Substitutions in a minibinder against molybdopterin synthase

The target is the molybdopterin synthase catalytic subunit from Pseudomonadota.

Target sequence: MQGATIHSWLNISIFEHDFDLGVEEHNLRTQDIDNNGALVAFQGMVRVFDQAIALKSLFIEHMPLVTEKEIGKIAILARKNWNISQCRIIHRVGMLAKNEKIMLIIVTAKHRSEAFNAAQFIMDYLKTAAPFWKREFFEDGSSIWVEPKTSDTIAAARW

Starting binder sequence: DDDDEFDDEEFERIIAAFKKIAIKAKGKYDYSERKNESPNSILKAVGIDFEEFAEFWEELDKEDPKLAGIFLELFKDFMAYVRKR

Computed backbone of the complex, before any changes:
Amino acid sequence: MQGATIHSWLNISIFEHDFDLGVEEHNLRTQDIDNNGALVAFQGMVRVFDQAIALKSLFIEHMPLVTEKEIGKIAILARKNWNISQCRIIHRVGMLAKNEKIMLIIVTAKHRSEAFNAAQFIMDYLKTAAPFWKREFFEDGSSIWVEPKTSDTIAAARW
Amino acid sequence: DDDDEFDDEEFERIIAAFKKIAIKAKGKYDYSERKNESPNSILKAVGIDFEEFAEFWEELDKEDPKLAGIFLELFKDFMAYVRKR
């Protein structure tokens, strides 16, 4: 694990397999009970329908090591700004079917405003700063590599 | 002028490799069949060792995080360019 920084409050995973929100919430909520007053979780899923051509699946790549470190920097900034207690970030890669879970962010904090702000901050920055590449496959057999969206850049810039 | 940091030579070599890839992409080499491939596969096809790239990136990030960020954005732009062709 050369160059990786391990923090007791931060757990980042990137893998292909599925995950369980209930298990992840339970594990995080029961650590550091004395400092938790709020928990915010966000789970993203592959959308079912977007345009005239229905989405079939989503393929996601990352750059091993680099992506994890960039996500870590985002989480560390969130802790600096809102003094969050624990943070769990999961992002899946590989081929994902419609309505499958893509990613999970769980943040705990002493108060709800800190938890909400930190979760929103991490989500907004993750979409633009961490190197992920997404390819959409459609029911008609076509596919595209998704380009970065201006709305994601605007959302990150508000911070 | 020695404010040009440590590992400037390695940075210039990687920039030169990206320039060579861009020139190759503009030439007769047809990337249209490669737009379905992963970033790692595309890099290997043009002679870049992805593992060494990641290690260089990590060292650059330790020494100059702003420059590492710029370099990462260049790589992301390169992938977008290759996939549009």
């Amino acid at each position: 694990m050369q160059g990786a920084t391990i923090h007791s409050w931060l757990n980042i995973s990137i893998f292909e397999h599925d995950f369980d929100l209930g298990v992840e919430e339970h594990n995080l909520r029961t650590q550091d009970i004395d400092n938790n007053g709020a928990l915010v979780a966000f789970q993203g899923m592959v959308r079912v329908f977007d345009q005239a051509i229905a989405l079939k699946s989503l393929f996601i790549e990352h750059m091993p090591l680099v992506t994890e470190k960039e996500i870590g920097k985002i989480a560390i900034l969130a802790r600096k700004n809102w003094n969050i207690s624990q943070c769990r970030i999961i992002h899946r890669v590989g081929m994902l079917a419609k309505n499958e879970k893509i990613m999970l962010i769980i943040v705990t904090a002493k108060h709800r405003s800190e938890a909400f702000n930190a979760a929103q901050f991490i989500m907004d920055y993750l979409k633009t700063a961490a190197p992920f590449w997404k390819r959409e496959f459609f029911e008609d057999g076509s596919s595209i590599w998704v380009e970065p969206k201006t709305s994601d850049t605007i959302a990150a810039a508000r911070w | 002028d020695d404010d040009d940091e440590f590992d400037d030579e390695e940075f210039e070599r990687i920039i030169a490799a990206f320039k060579k890839i861009a020139i190759k992409a503009k030439g007769k080499y047809d990337y249209s069949e490669r737009k379905n491939e992963s970033p790692n596969s595309i890099l290997k096809a043009v002679g870049i060792d992805f593992e060494e790239f990641a290690e260089f990136w990590e060292e650059l990030d330790k020494e100059d995080p702003k420059l590492a960020g710029i370099f990462l954005e260049l790589f992301k732009d390169f992938m977008a360019y290759v996939r549009k062709r």

Every structure and effect on binding described here comes from computation, not experiment.

Candidate 1. The starting binder, the initial incumbent, has no reliable placement on the target. What happens when its loop receives p.Glu37Phe and p.Ser38Leu?

Result. The predicted effect is negative, and the incumbent stays. Placement remains uncertain, so no contacts explain why these hydrophobic side chains fare worse.

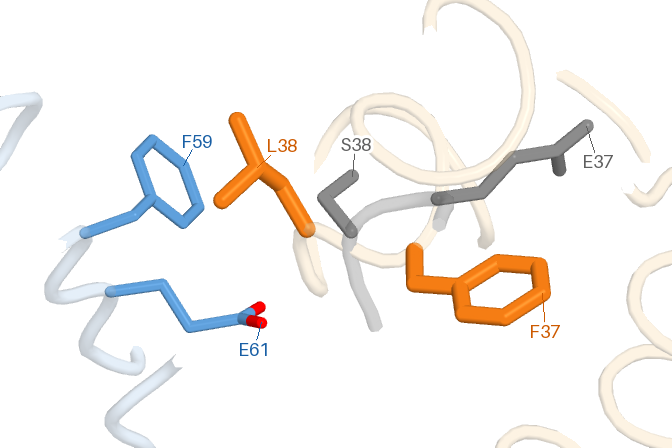
Binder p.Glu37Phe and p.Ser38Leu with target Phe59 and Glu61; in close-ups, old side chains are gray, new ones orange and target residues blue. Dashes in these pictures mark polar contacts in a single prediction; the discussion ignores those that don't recur across predictions.

Candidate 2. With no established contacts to lose, how does the binder respond to p.Glu37Asp and p.Ser38Lys in the loop and p.Arg83Phe in helix 4?

Result. Together they are predicted to strengthen binding, and become the incumbent. A defined complex emerges: Phe83 lies against target Trp133 and Trp145, Lys38 meets target Phe59, and Asp37 grazes target Trp145. Covering these aromatic strand residues plausibly anchors the binder.

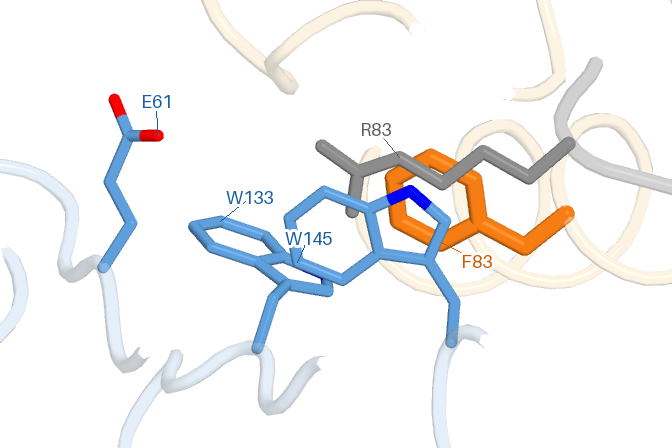
Binder p.Arg83Phe with target Glu61, Trp133 and Trp145.

Candidate 3. In the binder's loop, Lys35 brushes target Trp145 and Asn36 makes a backbone hydrogen bond with target Arg135. Binder Phe50 (helix 3) and Phe75 (helix 4) both contact target Met63 and Trp133, with Phe50 also reaching target Pro64. What follows from p.Lys35Ile, p.Asn36Ala, p.Phe50Tyr and p.Phe75Met?

Result. The set is predicted to weaken binding greatly and is discarded. The complex becomes uncertain. A tyrosine hydroxyl may suit this nonpolar patch poorly, though any of the substitutions could be responsible.

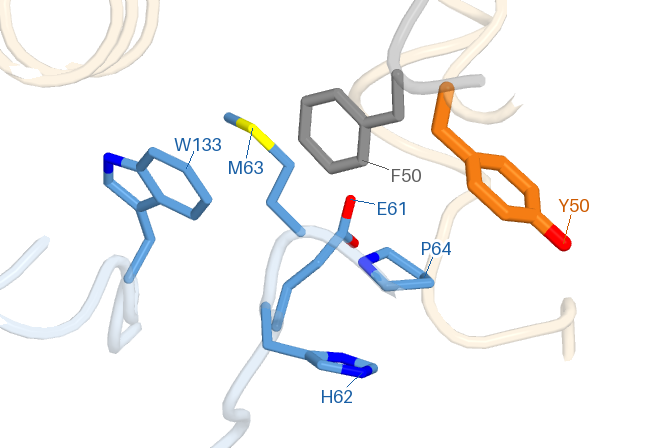
Binder p.Phe50Tyr with target Met63, Pro64 and Trp133.

Candidate 4. Binder Asp37 grazes target Trp145, Pro39 in helix 2 rests on target Glu61, Trp133 and Trp145, and Asp61 in helix 3 forms salt bridges with target Lys69 and Lys73. How do p.Asp37Tyr, p.Pro39Leu and p.Asp61Gln fare?

Result. The predicted effect is strongly negative, with no dependable placement, so the incumbent stands. Neutral glutamine cannot form salt bridges, and losing proline may loosen the start of helix 2.

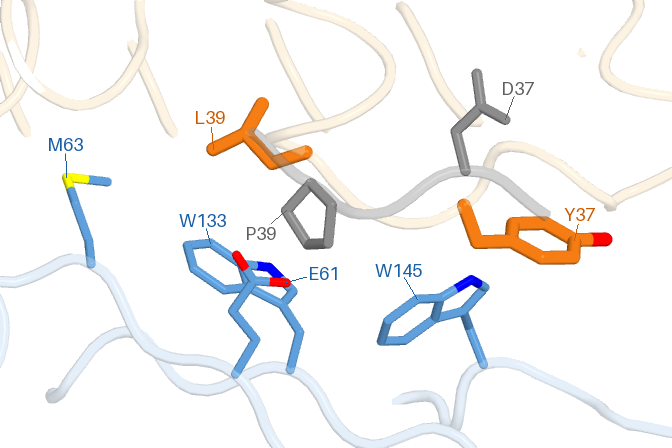
Binder p.Pro39Leu and p.Asp37Tyr, laid onto the incumbent's pose, with target Glu61, Trp133 and Trp145.

Candidate 5. Binder Phe50 and Phe75 still cover target Met63 and Trp133, while Ala54 in helix 3 skims target Pro64, Leu65 and Val66. What comes of p.Phe50Leu, p.Ala54Tyr and p.Phe75Val?

Result. These are predicted to weaken binding and are dropped. Placement is again unresolved. Leucine and valine may leave gaps where the rings were, while tyrosine may crowd position 54.

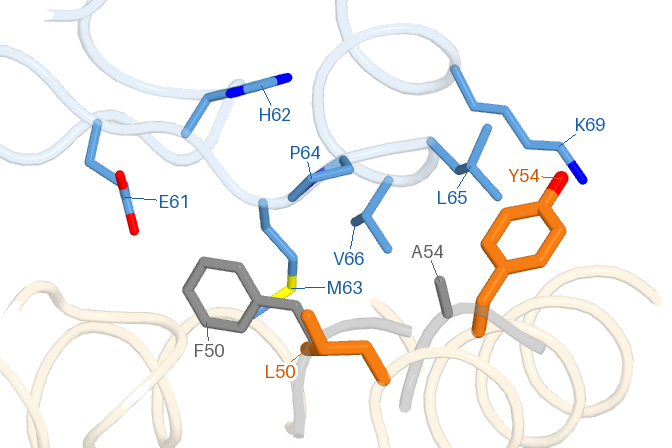
Binder p.Ala54Tyr and p.Phe50Leu with target Met63, Pro64, Leu65 and Val66.

Candidate 6. On binder helix 3, Trp57 lies against target Val66, Lys69 and Glu70, and Glu58 lightly touches target Leu65 and Lys69. What do p.Trp57Tyr and p.Glu58Phe do?

Result. The predicted effect is positive, and both are carried forward. The binder shifts. Tyr57 stays on target Val66 and hydrogen-bonds to target Glu70 and Lys73, while Phe58 covers target Leu65, Val66 and Lys69. The pair seems to match a surface with both hydrocarbon and charged groups. Binder Ile42 also gains target Phe59, and Leu43 gains target Glu61 and Met63.

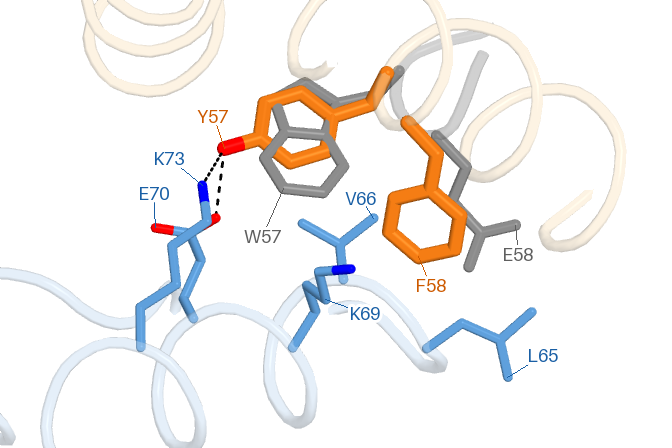
Binder p.Trp57Tyr and p.Glu58Phe with target Leu65, Val66, Lys69, Glu70 and Lys73.

Candidate 7. Binder Ile42 in helix 2 contacts target Phe59 and Trp145. Tyr57 and helix 4's Leu72 both lie on target Val66 and Glu70. What is the effect of p.Ile42His, p.Tyr57Gln and p.Leu72Lys?

Result. A large weakening of binding is predicted, and the incumbent remains. No reliable complex forms, perhaps because each substitution puts a more polar side chain against nonpolar surface.

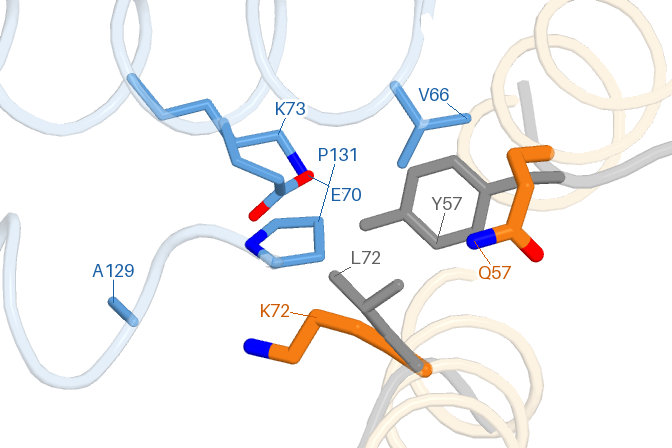
Binder p.Tyr57Gln and p.Leu72Lys, laid onto the incumbent's pose, with target Val66, Glu70 and Lys73.

Candidate 8. In binder helix 2, Asn40 brushes target Glu61, and Leu43 contacts target Glu61, Met63 and Trp133. Phe58 covers target Leu65, Val66 and Lys69. How do p.Asn40Met, p.Leu43Val and p.Phe58Gln compare?

Result. Their predicted effect is sharply negative, and none is kept. The binder's position becomes uncertain. Valine has less reach than leucine, and glutamine probably covers the target's hydrophobic residues poorly.

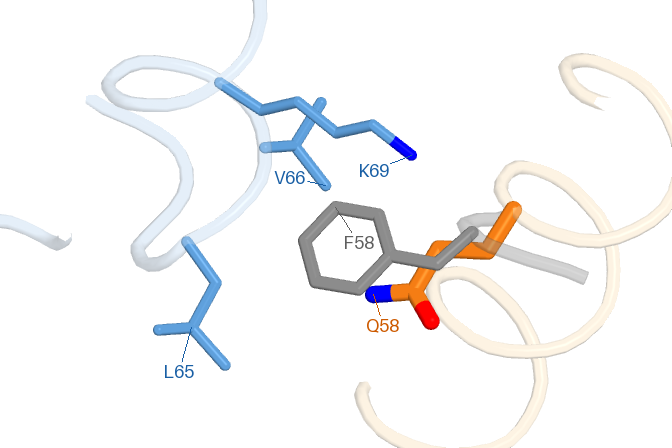
Binder p.Phe58Gln with target Leu65, Val66 and Lys69.

Candidate 9. Binder loop residue Arg34 has no lasting target contact, Pro39 now rests on target Phe59, and Leu43 retains its partners. What happens with p.Arg34Met, p.Pro39Asp and p.Leu43Met?

Result. This combination is predicted to weaken binding severely and is set aside, having no trustworthy placement. Proline's rigid ring may matter at 39, or leucine's particular shape at 43.

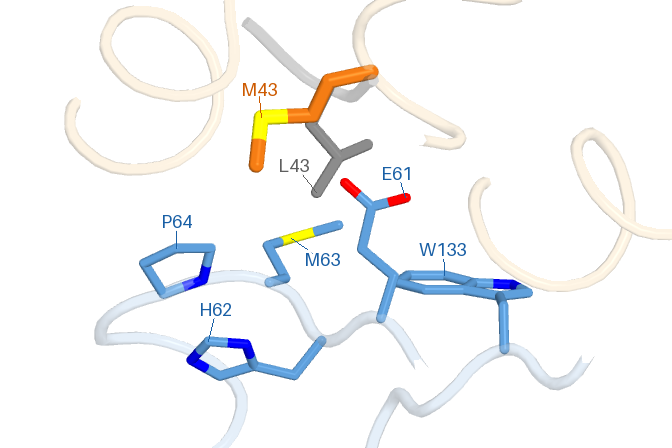
Binder p.Leu43Met with target Glu61, Met63 and Trp133.

Candidate 10. Binder Lys38 now lacks a consistent target contact, and Asn40 only brushes target Glu61. What do p.Lys38Thr and p.Asn40Leu bring?

Result. They are predicted to strengthen binding greatly, giving a new incumbent. Thr38 fits against target Phe59, Glu61 and Trp145 and hydrogen-bonds to that glutamate. Leu40 also lies against it and adds a backbone hydrogen bond. Threonine's hydroxyl and methyl plausibly suit an acid set beside aromatic rings. The binder shifts, bringing Pro39 onto target Trp133, while Ile42 leaves target Phe59 and Leu43 leaves target Glu61 and Met63.

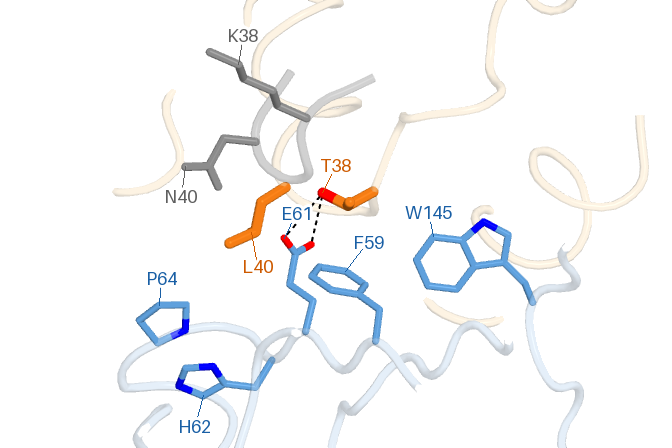
Binder p.Lys38Thr and p.Asn40Leu, with the old binder laid onto the new pose, beside target Phe59, Glu61 and Trp145.

Candidate 11. Binder Ala54 grazes target Val66, Phe75 contacts target Met63 and Trp133, and Lys84 in helix 4 forms a salt bridge with target Glu147. How do p.Ala54Val, p.Phe75Leu and p.Lys84Arg perform?

Result. The predicted effect is positive, and all are retained. Val54 reaches target Leu65, Leu75 stays on target Trp133, and Arg84 preserves the salt bridge. Binder Leu40 and Leu43 gain target Met63, although Phe58 loses target Val66. Modest enlargement at 54 may fill space without crowding, and an aromatic ring appears dispensable at 75.

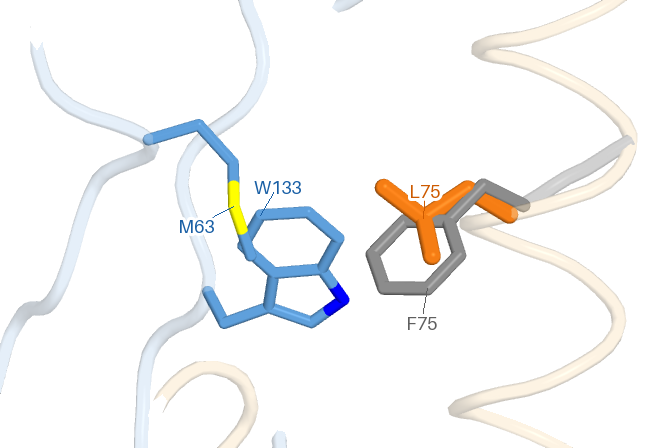
Binder p.Phe75Leu with target Met63 and Trp133.

Candidate 12. Binder Ala25 and Lys26 in helix 1 and Gly69 in helix 4 make no steady target contacts, while Phe83 lies on target Trp145. What follows from p.Ala25Val, p.Lys26Glu, p.Gly69Ser and p.Phe83Met?

Result. The group is predicted to strengthen binding and becomes the incumbent. Ser69 hydrogen-bonds to target Glu70 and Lys73, a plausible benefit of adding a hydroxyl near charged groups. Met83 keeps target Trp145, and binder Leu40 moves from target Met63 and Pro64 to Trp133. Val25 and Glu26 make no stable target contact, so their contribution is unclear.

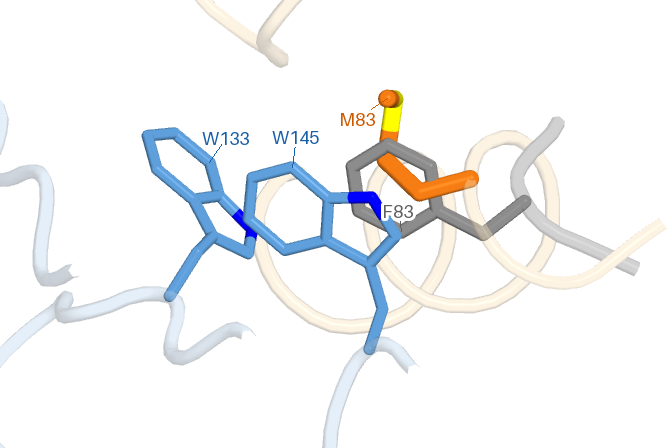
Binder p.Phe83Met with target Trp133 and Trp145.

Candidate 13. Binder Thr38 contacts target Phe59, Glu61 and Trp145, and Asp61 pairs with target Lys69 and Lys73. Arg84 lies along target Ile144, Trp145 and Glu147, hydrogen-bonding to the tryptophan's backbone. What about p.Thr38Ser, p.Asp61Tyr and p.Arg84Lys?

Result. The predicted effect is heavily negative, and the incumbent holds. Ser38 keeps the hydrogen bond to target Glu61 but loses target Phe59. Tyr61 touches both target lysines without salt bridges, and Lys84 retains only target Glu147. The losses suggest roles for threonine's methyl, aspartate's charge and arginine's broad tip, though none is isolated.

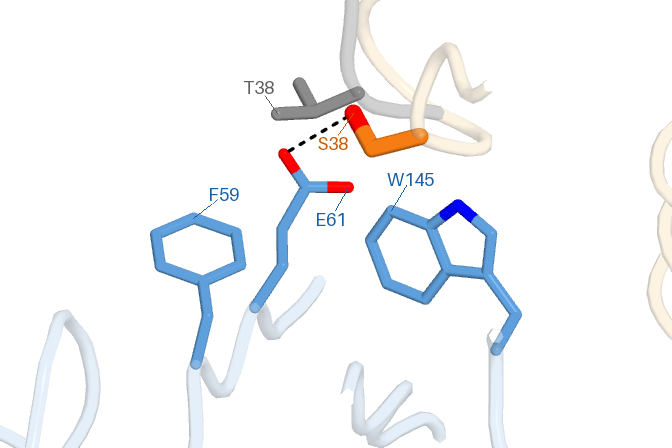
Binder p.Thr38Ser with target Phe59, Glu61 and Trp145.

Candidate 14. Binder Phe50 covers target Met63 and Pro64, neighboring Glu51 has no steady target partner, and Met79 in helix 4 rests on target Trp133. How do p.Phe50Pro, p.Glu51Ala and p.Met79Leu fare?

Result. They are predicted to weaken binding and are not kept. Neither Pro50 nor Ala51 holds a target contact, Leu79 only grazes target Trp133, and binder Leu40 loses it. Reduced hydrophobic coverage is a likely cause.

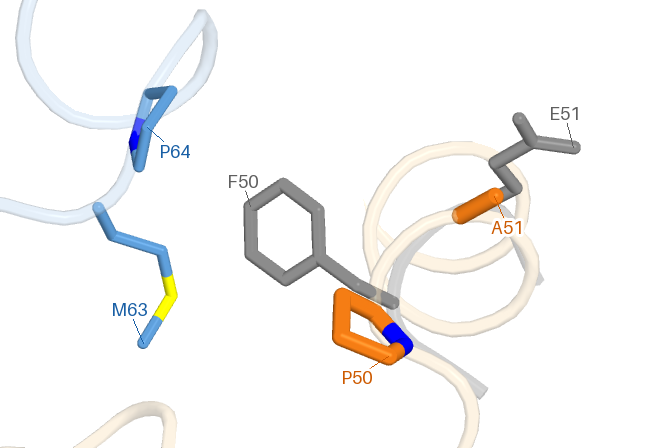
Binder p.Phe50Pro and p.Glu51Ala with target Met63 and Pro64.

Candidate 15. Binder Phe58 contacts target Gly3, Leu65 and Lys69. In helix 4, Asp77 brushes target Pro148 and Met79 lies on target Trp133. What do p.Phe58His, p.Asp77Glu and p.Met79Ile do?

Result. The predicted effect is negative, leaving the incumbent in place. His58 merely skims target Leu65 and Lys69, and Glu77 has no stable contact. Ile79 keeps target Trp133, but binder Leu40 loses it and Lys76 loses its backbone hydrogen bond there. The smaller, more polar ring at 58 probably covers less well.

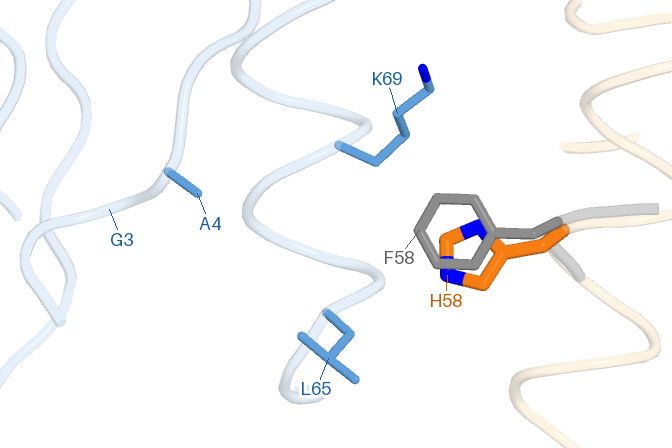
Binder p.Phe58His with target Gly3, Leu65 and Lys69.

Candidate 12 is the best overall, with a confidently modelled interface and much stronger predicted binding than the start.

Final binder sequence: DDDDEFDDEEFERIIAAFKKIAIKVEGKYDYSERKNDTPLSILKAVGIDFEEFVEFYFELDKEDPKLASIFLELLKDFMAYVMRR

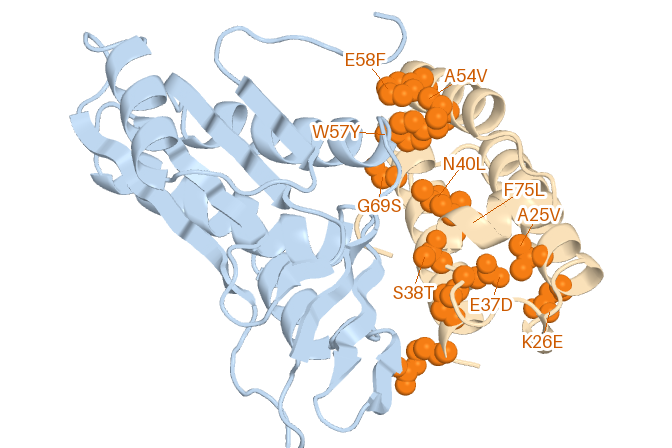
The final complex, with the target pale blue, the binder pale orange and side chains that differ from the start as orange spheres.

The predictions favor broad hydrophobic coverage of this target. Binder Phe50, Phe53, Leu72 and Leu75 surround target Met63, while Val54 and Phe58 cover target Leu65. Binder Pro39, Leu40, Lys76 and Met79 meet target Trp133, and Met83 meets target Trp145.

At the polar sites, they favor a small side chain with both hydroxyl and methyl at binder position 38, beside target Glu61 and Phe59. They also favor hydroxyls at binder 57 and 69 for target Glu70, an acid at binder 61 for target Lys69 and Lys73, and arginine at binder 84 for target Trp145 and Glu147.

Since substitutions always came in groups, the cautions are tentative. The predictions argue against replacing binder Pro39, Leu43, Phe50 or Met79, removing Asp61's charge, putting a bulky ring at 54, or placing polar side chains at 58 and 72.